Q: What is the target, and where does the binder sit on it?

A: It is a bacterial DNA alkylation repair protein. The site combines a helical surface, where glutamates surround aromatic and aliphatic side chains, with neighbouring loops. All structures and outcomes here are computed predictions, untested by experiment.

Q: The target's sequence is: MTKNEIIEYLNKISSDKFKNNVVKMGIPEENSIGVSTGDIRKLAKKLGVSQTLSNELWETGYHEAKLLSVLIADTTMINFTYIDKIMKDVLSWDLCDHVCKNLIINIPNYERFIFEWCDDSRIYYKRASYCLIATTVMHNKNLVPEEIDRYLDLIKSYSDDDRPHVKKAISWALREIGKKDFNYQEKAIILAYEFCESSSKNMVWIGKNALKELETLVSVEERGRLITSNSKMGKKNRLLV

The starting design, a 78-residue minibinder, is: RDERALFRLAFRVFFHRVIRFRLNGDKNGLKETFKEFKKEYEVWKKAFKEYYKKYGDEELLEAFEELKRKMEETEAAL

The predicted pose of the binder on its target:
């Protein structure tokens, strides 16, 4: 399919419901088509990998085309210069996370962005730093304790931020660190308690938000990480309440 | 550092450890860890009694008594 045929197809399957959701995330109406992420993923699977088409779709400016562009990108051809270019055009938290999880995480030495963006004045650059922390801790089996401790130091240093999508990402990164094992659960809880005593209302919010999940974590044999006691599998592992 | 804030943090940490034992049971060496944690708890308990004699902080006393009950219940269940 050509780029024009793809845009025609997205408009054909669009809905006002999904368009309104995209506009609520802060995307201008003229850049919103209104297509579900499930349908975008289905189309990406049909198209396969194409960096030429990925570039063309990104340049349309449509939110759904950017989501599709990321899914069909050739990660063997993506470098830091390409990431710098596309991050300038990220205007929503969902696209930010989508780029981190599906594109940036696959680039050799992507961890440099965690440290470069950890206190960036641009919302989605700073959010991306903490999204990459969360994603790294969830999936990298070779992560050593010193690296995780550095991520906790970033959270401790840069959490006084009043931007909601940044605060939510910081809380998310802290909670994912705390899911590694009981040692990191306690380290994360201690930091969250310290945030709750802060004079910064932003840090208090992050501390309280993270504690809601952190204090419910249990270990189960089926998982290598801690999970919430309220989850299907976590309910099986109760001894006392 | 504010002495009151240090006790508040310590009690929250110890209460979390009690909740963790109650949710997880004796998995991954938690029973042995609980014994080590209890030693630290006893040191803080002694220090808090001196603090309470001096300042009479009723909210911290109530938090401490709740922690004490949970510690005793959890130890009995282990």
């Amino acid at each position: 399919m050509t780029k024009n045929e793809i845009i025609e197809y997205l408009n054909k399957i669009s809905s006002d419901k999904f368009k309104n959701n995209v506009v609520k995330m802060g995307i201008p109406e003229e850049n919103s088509i209104g297509v579900s992420t499930g349908d975008i993923r289905k189309l990406a699977k049909k198209l396969g990998v194409s960096q030429t088409l990925s570039n063309e779709l990104w340049e349309t400016g449509y939110h759904e085309a950017k989501l599709l562009s990321v899914l069909i990108a050739d990660t063997t051809m993506i470098n830091f210069t390409y990431i710098d270019k596309i991050m300038k055009d990220v205007l929503s938290w969902d696209l930010c996370d989508h780029v981190c999880k599906n594109l940036i995480i696959n680039i050799p030495n992507y961890e440099r962005f965690i440290f470069e963006w950890c206190d960036d004045s641009r919302i989605y650059y700073k959010r991306a730093s903490y999204c990459l922390i969360a994603t790294t801790v969830m999936h990298n089996k070779n992560l050593v304790p010193e690296e995780i401790d550095r991520y906790l130091d970033l959270i401790k240093s840069y959490s006084d931020d009043d931007r909601p999508h940044v605060k939510k990402a910081i809380s998310w990164a802290l909670r994912e660190i705390g899911k590694k094992d009981f040692n990191y659960q306690e380290k994360a809880i201690i930091l969250a308690y310290e945030f709750c005593e802060s004079s910064s209302k932003n840090m208090v919010w992050i501390g309280k938000n993270a504690l809601k999940e952190l204090e419910t974590l249990v270990s189960v044999e089926e998982r290598g990480r801690l999970i919430t006691s309220n989850s299907k599998m976590g309910k099986k592992n109760r001894l006392l309440v | 550092r504010d002495e009151r804030a240090l006790f508040r943090l310590a009690f929250r940490v110890f209460f979390h450890r009690v909740i963790r034992f109650r949710l997880n049971g004796d998995k991954n060496g938690l029973k042995e860890t609980f014994k080590e944690f209890k030693k630290e708890y006893e040191v803080w308990k002694k220090a808090f009694k001196e603090y309470y004699k001096k300042y009479g902080d009723e909210e911290l006393l109530e938090a401490f008594e709740e922690l004490k009950r949970k510690m005793e219940e959890t130890e009995a269940a282990l």

How do they meet?

A: Mostly through the binder's first helix. Its Arg8 and Arg12 pair with target Glu197, and its Arg17 and Arg20 with target Glu186. Binder Leu9, Val13 and His16 cover the target patch around Ile189, Ile190 and Tyr193. Throughout, residues numbered above 78 are the target's, and the rest are the binder's.

Q: If the binder carries Leu9Ile, does binding get stronger?

A: Yes, it is predicted to. In the first helix, Leu9 touches only target Tyr193, whereas isoleucine also reaches Glu194 and Glu197, although binder Val13 loses target Ile190. Branching nearer the backbone may fit this surface better. The mutant becomes the running best, on which the next is built.

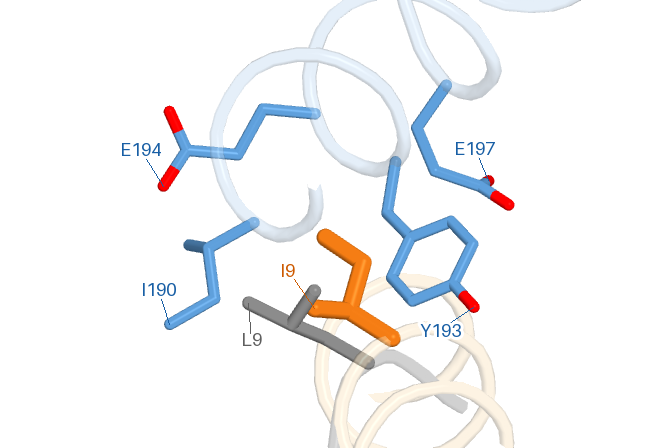
Leu9Ile is shown with the old side chain gray, the new one orange, and target Ile190, Tyr193, Glu194 and Glu197 blue. The close-ups each come from a single predicted structure, whose polar contacts are dashed; the text counts only contacts that most of the models share.

Q: Would I regret ordering Arg8Gly with Arg22Met?

A: Probably; predicted binding gets far worse. In the running best, Arg8 forms a salt bridge with target Glu197 and Arg22 rests on the target loop at Leu240. The mutant cannot be placed reliably. Glycine removes a side chain and may loosen the helix, but either mutation could be responsible.

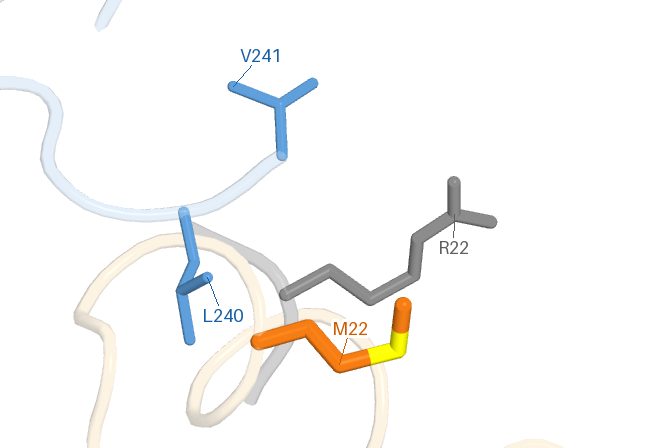
Arg22Met is shown with target Leu240 and Val241.

Q: How would you tag Arg8Lys: better, worse or tie?

A: Worse, by prediction. Lysine keeps both the packing and the salt bridge with target Glu197, so the contacts do not explain the drop. Positive charge alone seems insufficient here, and Arg8 stays.

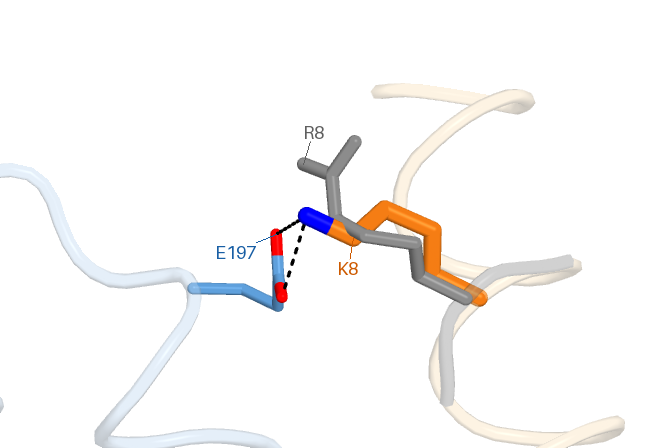
Arg8Lys is shown with target Glu197.

Q: Should Arg8Tyr with Gly25Tyr go into affinity maturation?

A: It is optional; modelled binding is about the same. Tyr8 trades the salt bridge for packing against target Tyr193 and Glu197. Position 25, in a binder loop, only grazes the target around Leu239 with either residue. Binder Val13 shifts from Tyr193 to Ile190, and Ile9 loses Glu197. Aromatic packing may offset the lost charge pair, but neither mutation is carried forward.

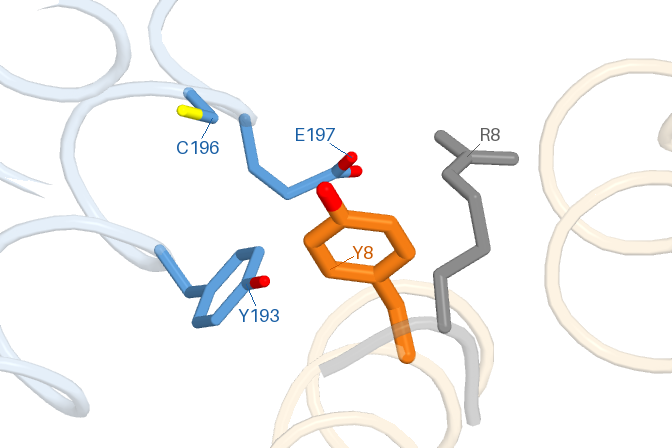
Arg8Tyr is shown with target Tyr193, Cys196 and Glu197.

Q: If we swap in Arg1Met, does the binder hold on any differently?

A: Yes, it is expected to hold on better. Arg1, at the binder's tip, has no lasting contact, while methionine lies against target Glu194, perhaps suiting the nonpolar stem of that side chain. Binder Val13 regains Ile190, and Leu23 loses Val218. This becomes the running best.

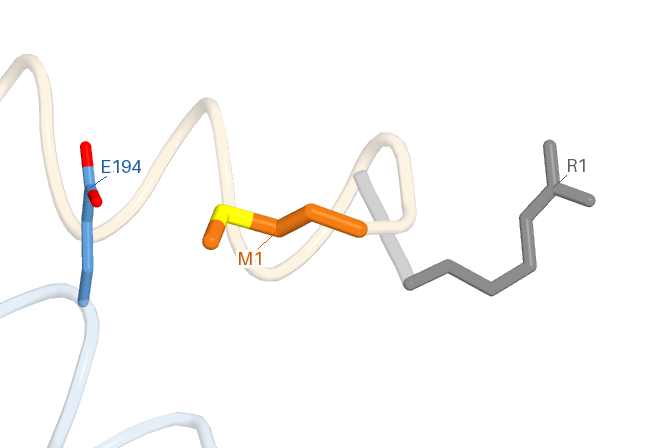
Arg1Met is shown with target Glu194, the old binder laid onto the new pose.

Q: Does Asn24Glu gain or lose affinity?

A: It loses a great deal of predicted affinity. Asn24, at the end of the first helix, nestles against target Phe182 and Val218 and hydrogen-bonds to the backbone of Ser219. The mutant has no dependable pose. Glutamate is longer, charged and unable to donate a side-chain hydrogen bond, which probably suits this niche poorly.

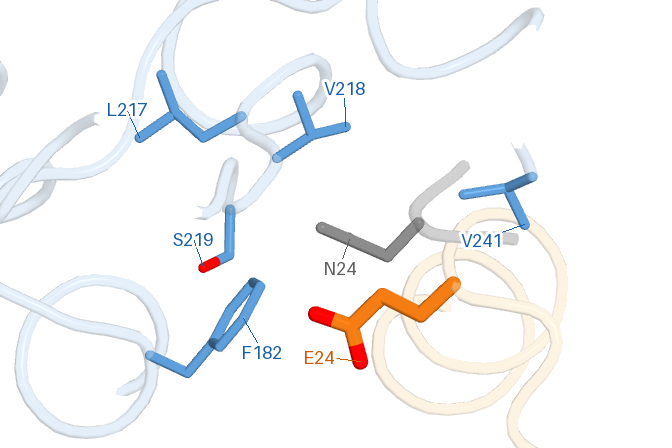
Asn24Glu is shown with target Phe182, Leu217, Val218 and Ser219.

Q: Would Val13Tyr make binding stronger?

A: No, it is predicted to weaken sharply. Val13 sits mid-helix against target Ile190 and Tyr193, and with tyrosine the binder's placement becomes uncertain. The likely reason is that the large ring crowds a space sized for valine.

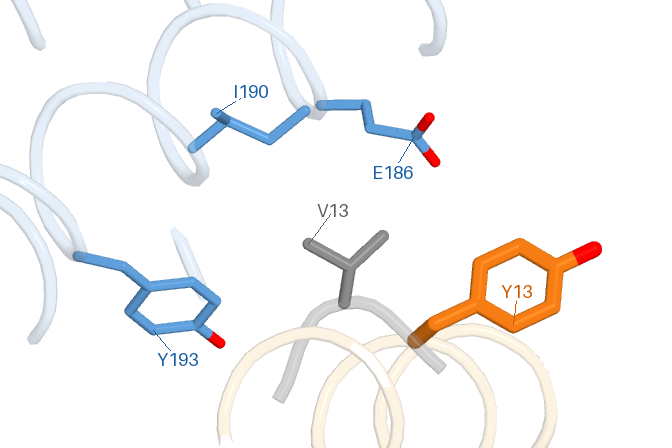
Val13Tyr is laid onto the earlier design's pose, with target Glu186, Ile190 and Tyr193.

Q: Is Arg20His an order I would regret?

A: Probably; computed binding is much worse. Arg20 lies against target Phe182, and no convincing complex emerges with histidine. A shorter, mostly neutral side chain may cover that ring less well and lose the attraction to nearby Glu186. Arg20 stays.

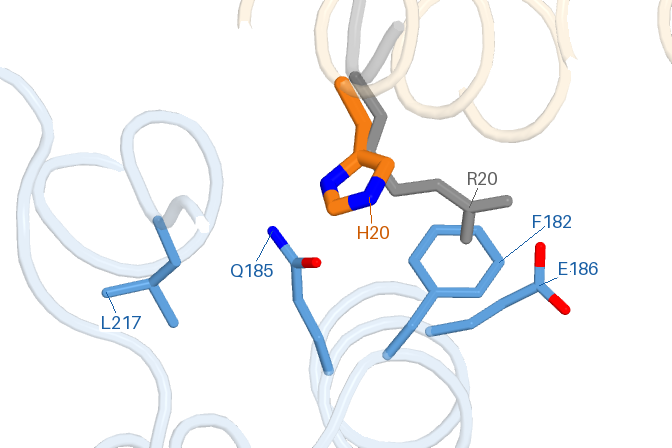
Arg20His is shown with target Phe182, Gln185, Glu186 and Leu217.

Q: Is His16Phe with Ile19Arg better, worse or a tie?

A: Better, as modelled. His16 touches target Gln185 and Ile189, and phenylalanine adds Glu186 and Tyr193. Ile19 has no steady partner, while arginine brushes target Glu215. Further along the binder, Lys27 gains a hydrogen bond to the Ser219 backbone, and Asn28 and Leu30 meet Phe182. Fuller nonpolar coverage and complementary charge may both help, though their shares are unknown. Both mutations enter the running best.

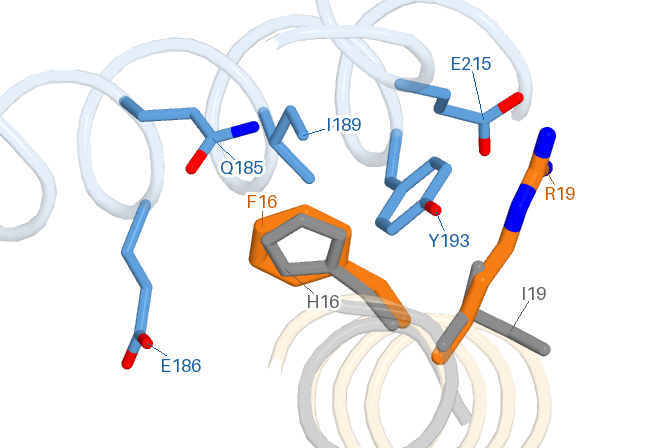
His16Phe and Ile19Arg are shown with target Gln185, Glu186, Ile189, Tyr193 and Glu215.

Q: Does Ile9Thr with Arg12Leu belong in affinity maturation?

A: No; the pair severely undermines predicted binding. Ile9 and Arg12 both lean on target Tyr193, with Ile9 also reaching Glu194 and Glu197, and the mutant finds no clear position. Threonine offers less nonpolar surface and leucine removes a positive charge near acidic residues, so either could matter.

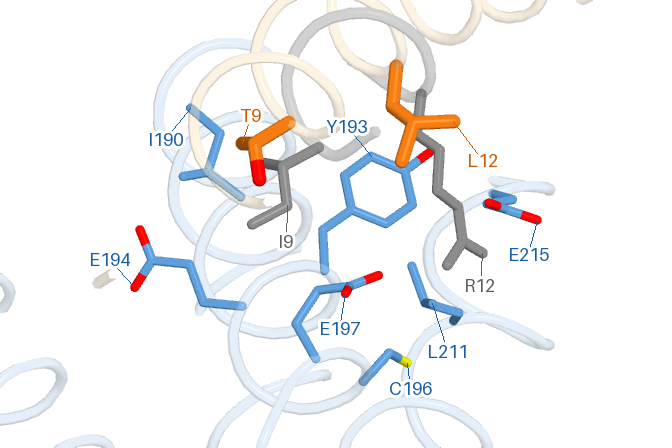
Ile9Thr and Arg12Leu are shown with target residues including Tyr193, Glu194 and Glu197.

Q: Does swapping in Ala5Thr and Phe21Tyr change the binder's hold?

A: Yes, the predicted hold improves. Position 5, early in the first helix, touches target Glu197 before and after, and neither residue at 21 has a stable target contact. Binder Arg19 now forms a salt bridge with Glu215, while Lys27 loses its bond to Ser219, and Asn28 and Leu30 leave Phe182. This comparison cannot separate the mutations, and both join the running best.

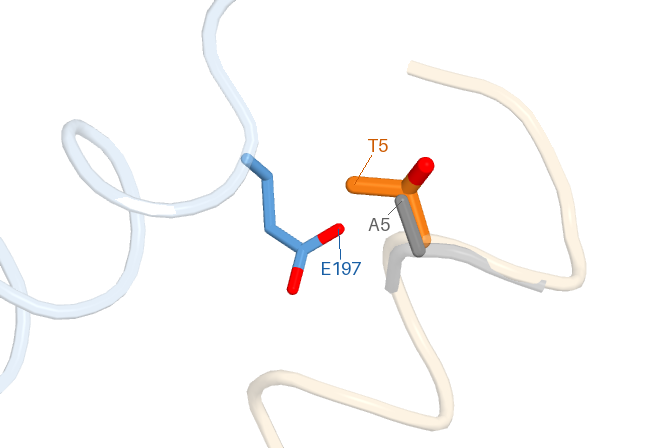
Ala5Thr is shown with target Glu197.

Q: Tell me whether Arg12Asn gains or loses affinity.

A: It loses affinity in the prediction. Asparagine keeps both the packing and the backbone hydrogen bond with target Tyr193, so the contacts leave this unexplained. Arginine's length and charge may simply suit the acidic surroundings, and it stays.

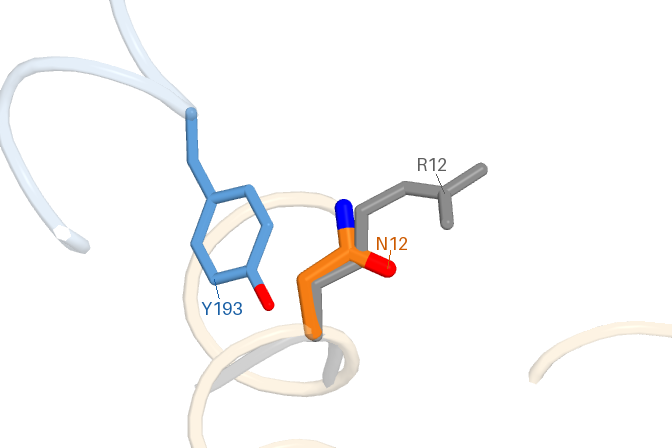
Arg12Asn is shown with target Tyr193.

Q: If the binder carries Thr5Ala, does binding strengthen?

A: No, it is expected to weaken. Alanine still touches target Glu197, and binder Phe16 even picks up a contact with Tyr193, so no lost contact accounts for it. Since Tyr21 remains, this reversal shows that threonine itself contributes, perhaps through its extra bulk or hydroxyl. Thr5 is kept.

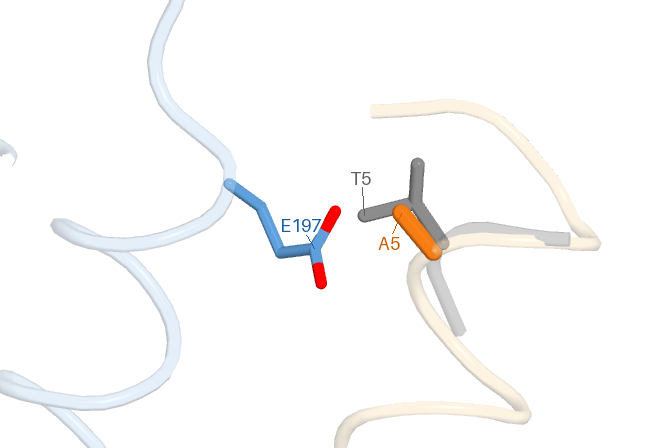
Thr5Ala is shown with target Glu197.

Q: Would I be sorry to order Ile9Asn with Arg20Ser?

A: Probably; modelled binding falls steeply. Ile9 covers target Tyr193, Glu194 and Glu197, while Arg20 rests on Phe182, hydrogen-bonds to its backbone and pairs with Glu186. The mutant has no trustworthy pose. Small polar replacements plausibly weaken both anchors, though the blame cannot be divided.

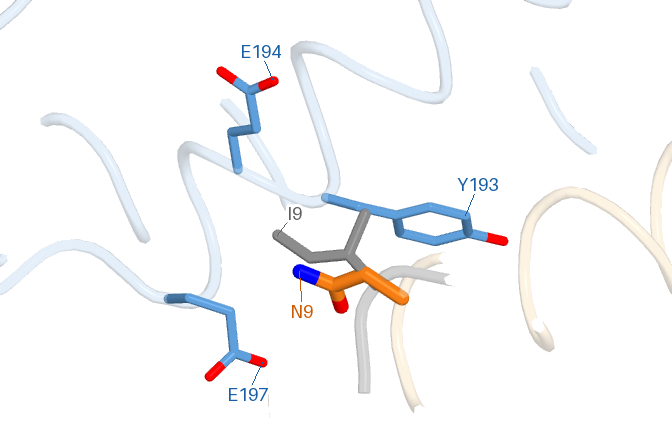
Ile9Asn is shown with target Tyr193, Glu194 and Glu197.

Q: Which tag fits Arg20Thr with Leu30Val: better, worse or tie?

A: Worse, by a wide predicted margin. Threonine still touches target Phe182 but lacks arginine's hydrogen bond to that backbone and its salt bridge with Glu186. Position 30, in the second helix, has no steady target contact either way. That points to the loss of Arg20, although an effect of Val30 on the fold remains possible.

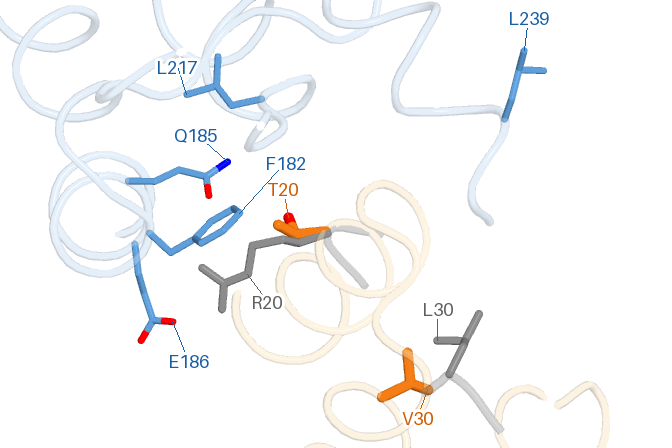
Arg20Thr and Leu30Val are shown with target residues including Phe182 and Glu186.

Q: Which design is best overall?

A: The one carrying Arg1Met, Ala5Thr, Leu9Ile, His16Phe, Ile19Arg and Phe21Tyr. It is predicted to bind far better than the start, with a confidently modelled interface.

Its sequence is: MDERTLFRIAFRVFFFRVRRYRLNGDKNGLKETFKEFKKEYEVWKKAFKEYYKKYGDEELLEAFEELKRKMEETEAAL

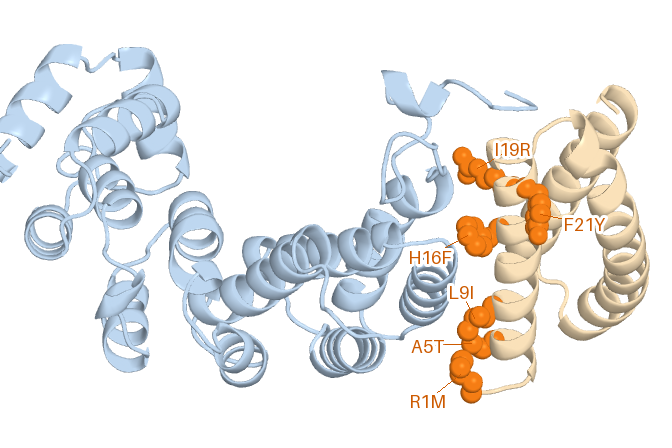
The final complex is shown with the target pale blue, the binder pale orange and side chains that differ from the start as orange spheres.

Q: What does this target want from a binder?

A: The predictions favor a helix with a nonpolar centre flanked by arginines. Binder Ile9 and Val13 supply compact branched side chains around target Tyr193, and Phe16 covers Ile189. Arg8 pairs with target Glu197, Arg17 and Arg20 with Glu186, and Arg19 with Glu215, while Arg12 lies on Tyr193. Phe16 and Arg19 are supported only as a pair.

Toward the ends, they favor Thr5 beside target Glu197, and Asn24, a neutral amide that bonds to the target backbone at Leu217 and Ser219. Methionine is preferred to arginine at position 1, although its contact does not persist in the final complex.

They argue against a bulky ring at 13, an acid at 24, shorter replacements for Arg12 or Arg20 and, from paired mutations only, polar residues at 9. Even a conservative swap needs care, since lysine at 8 keeps the salt bridge yet lowers predicted binding.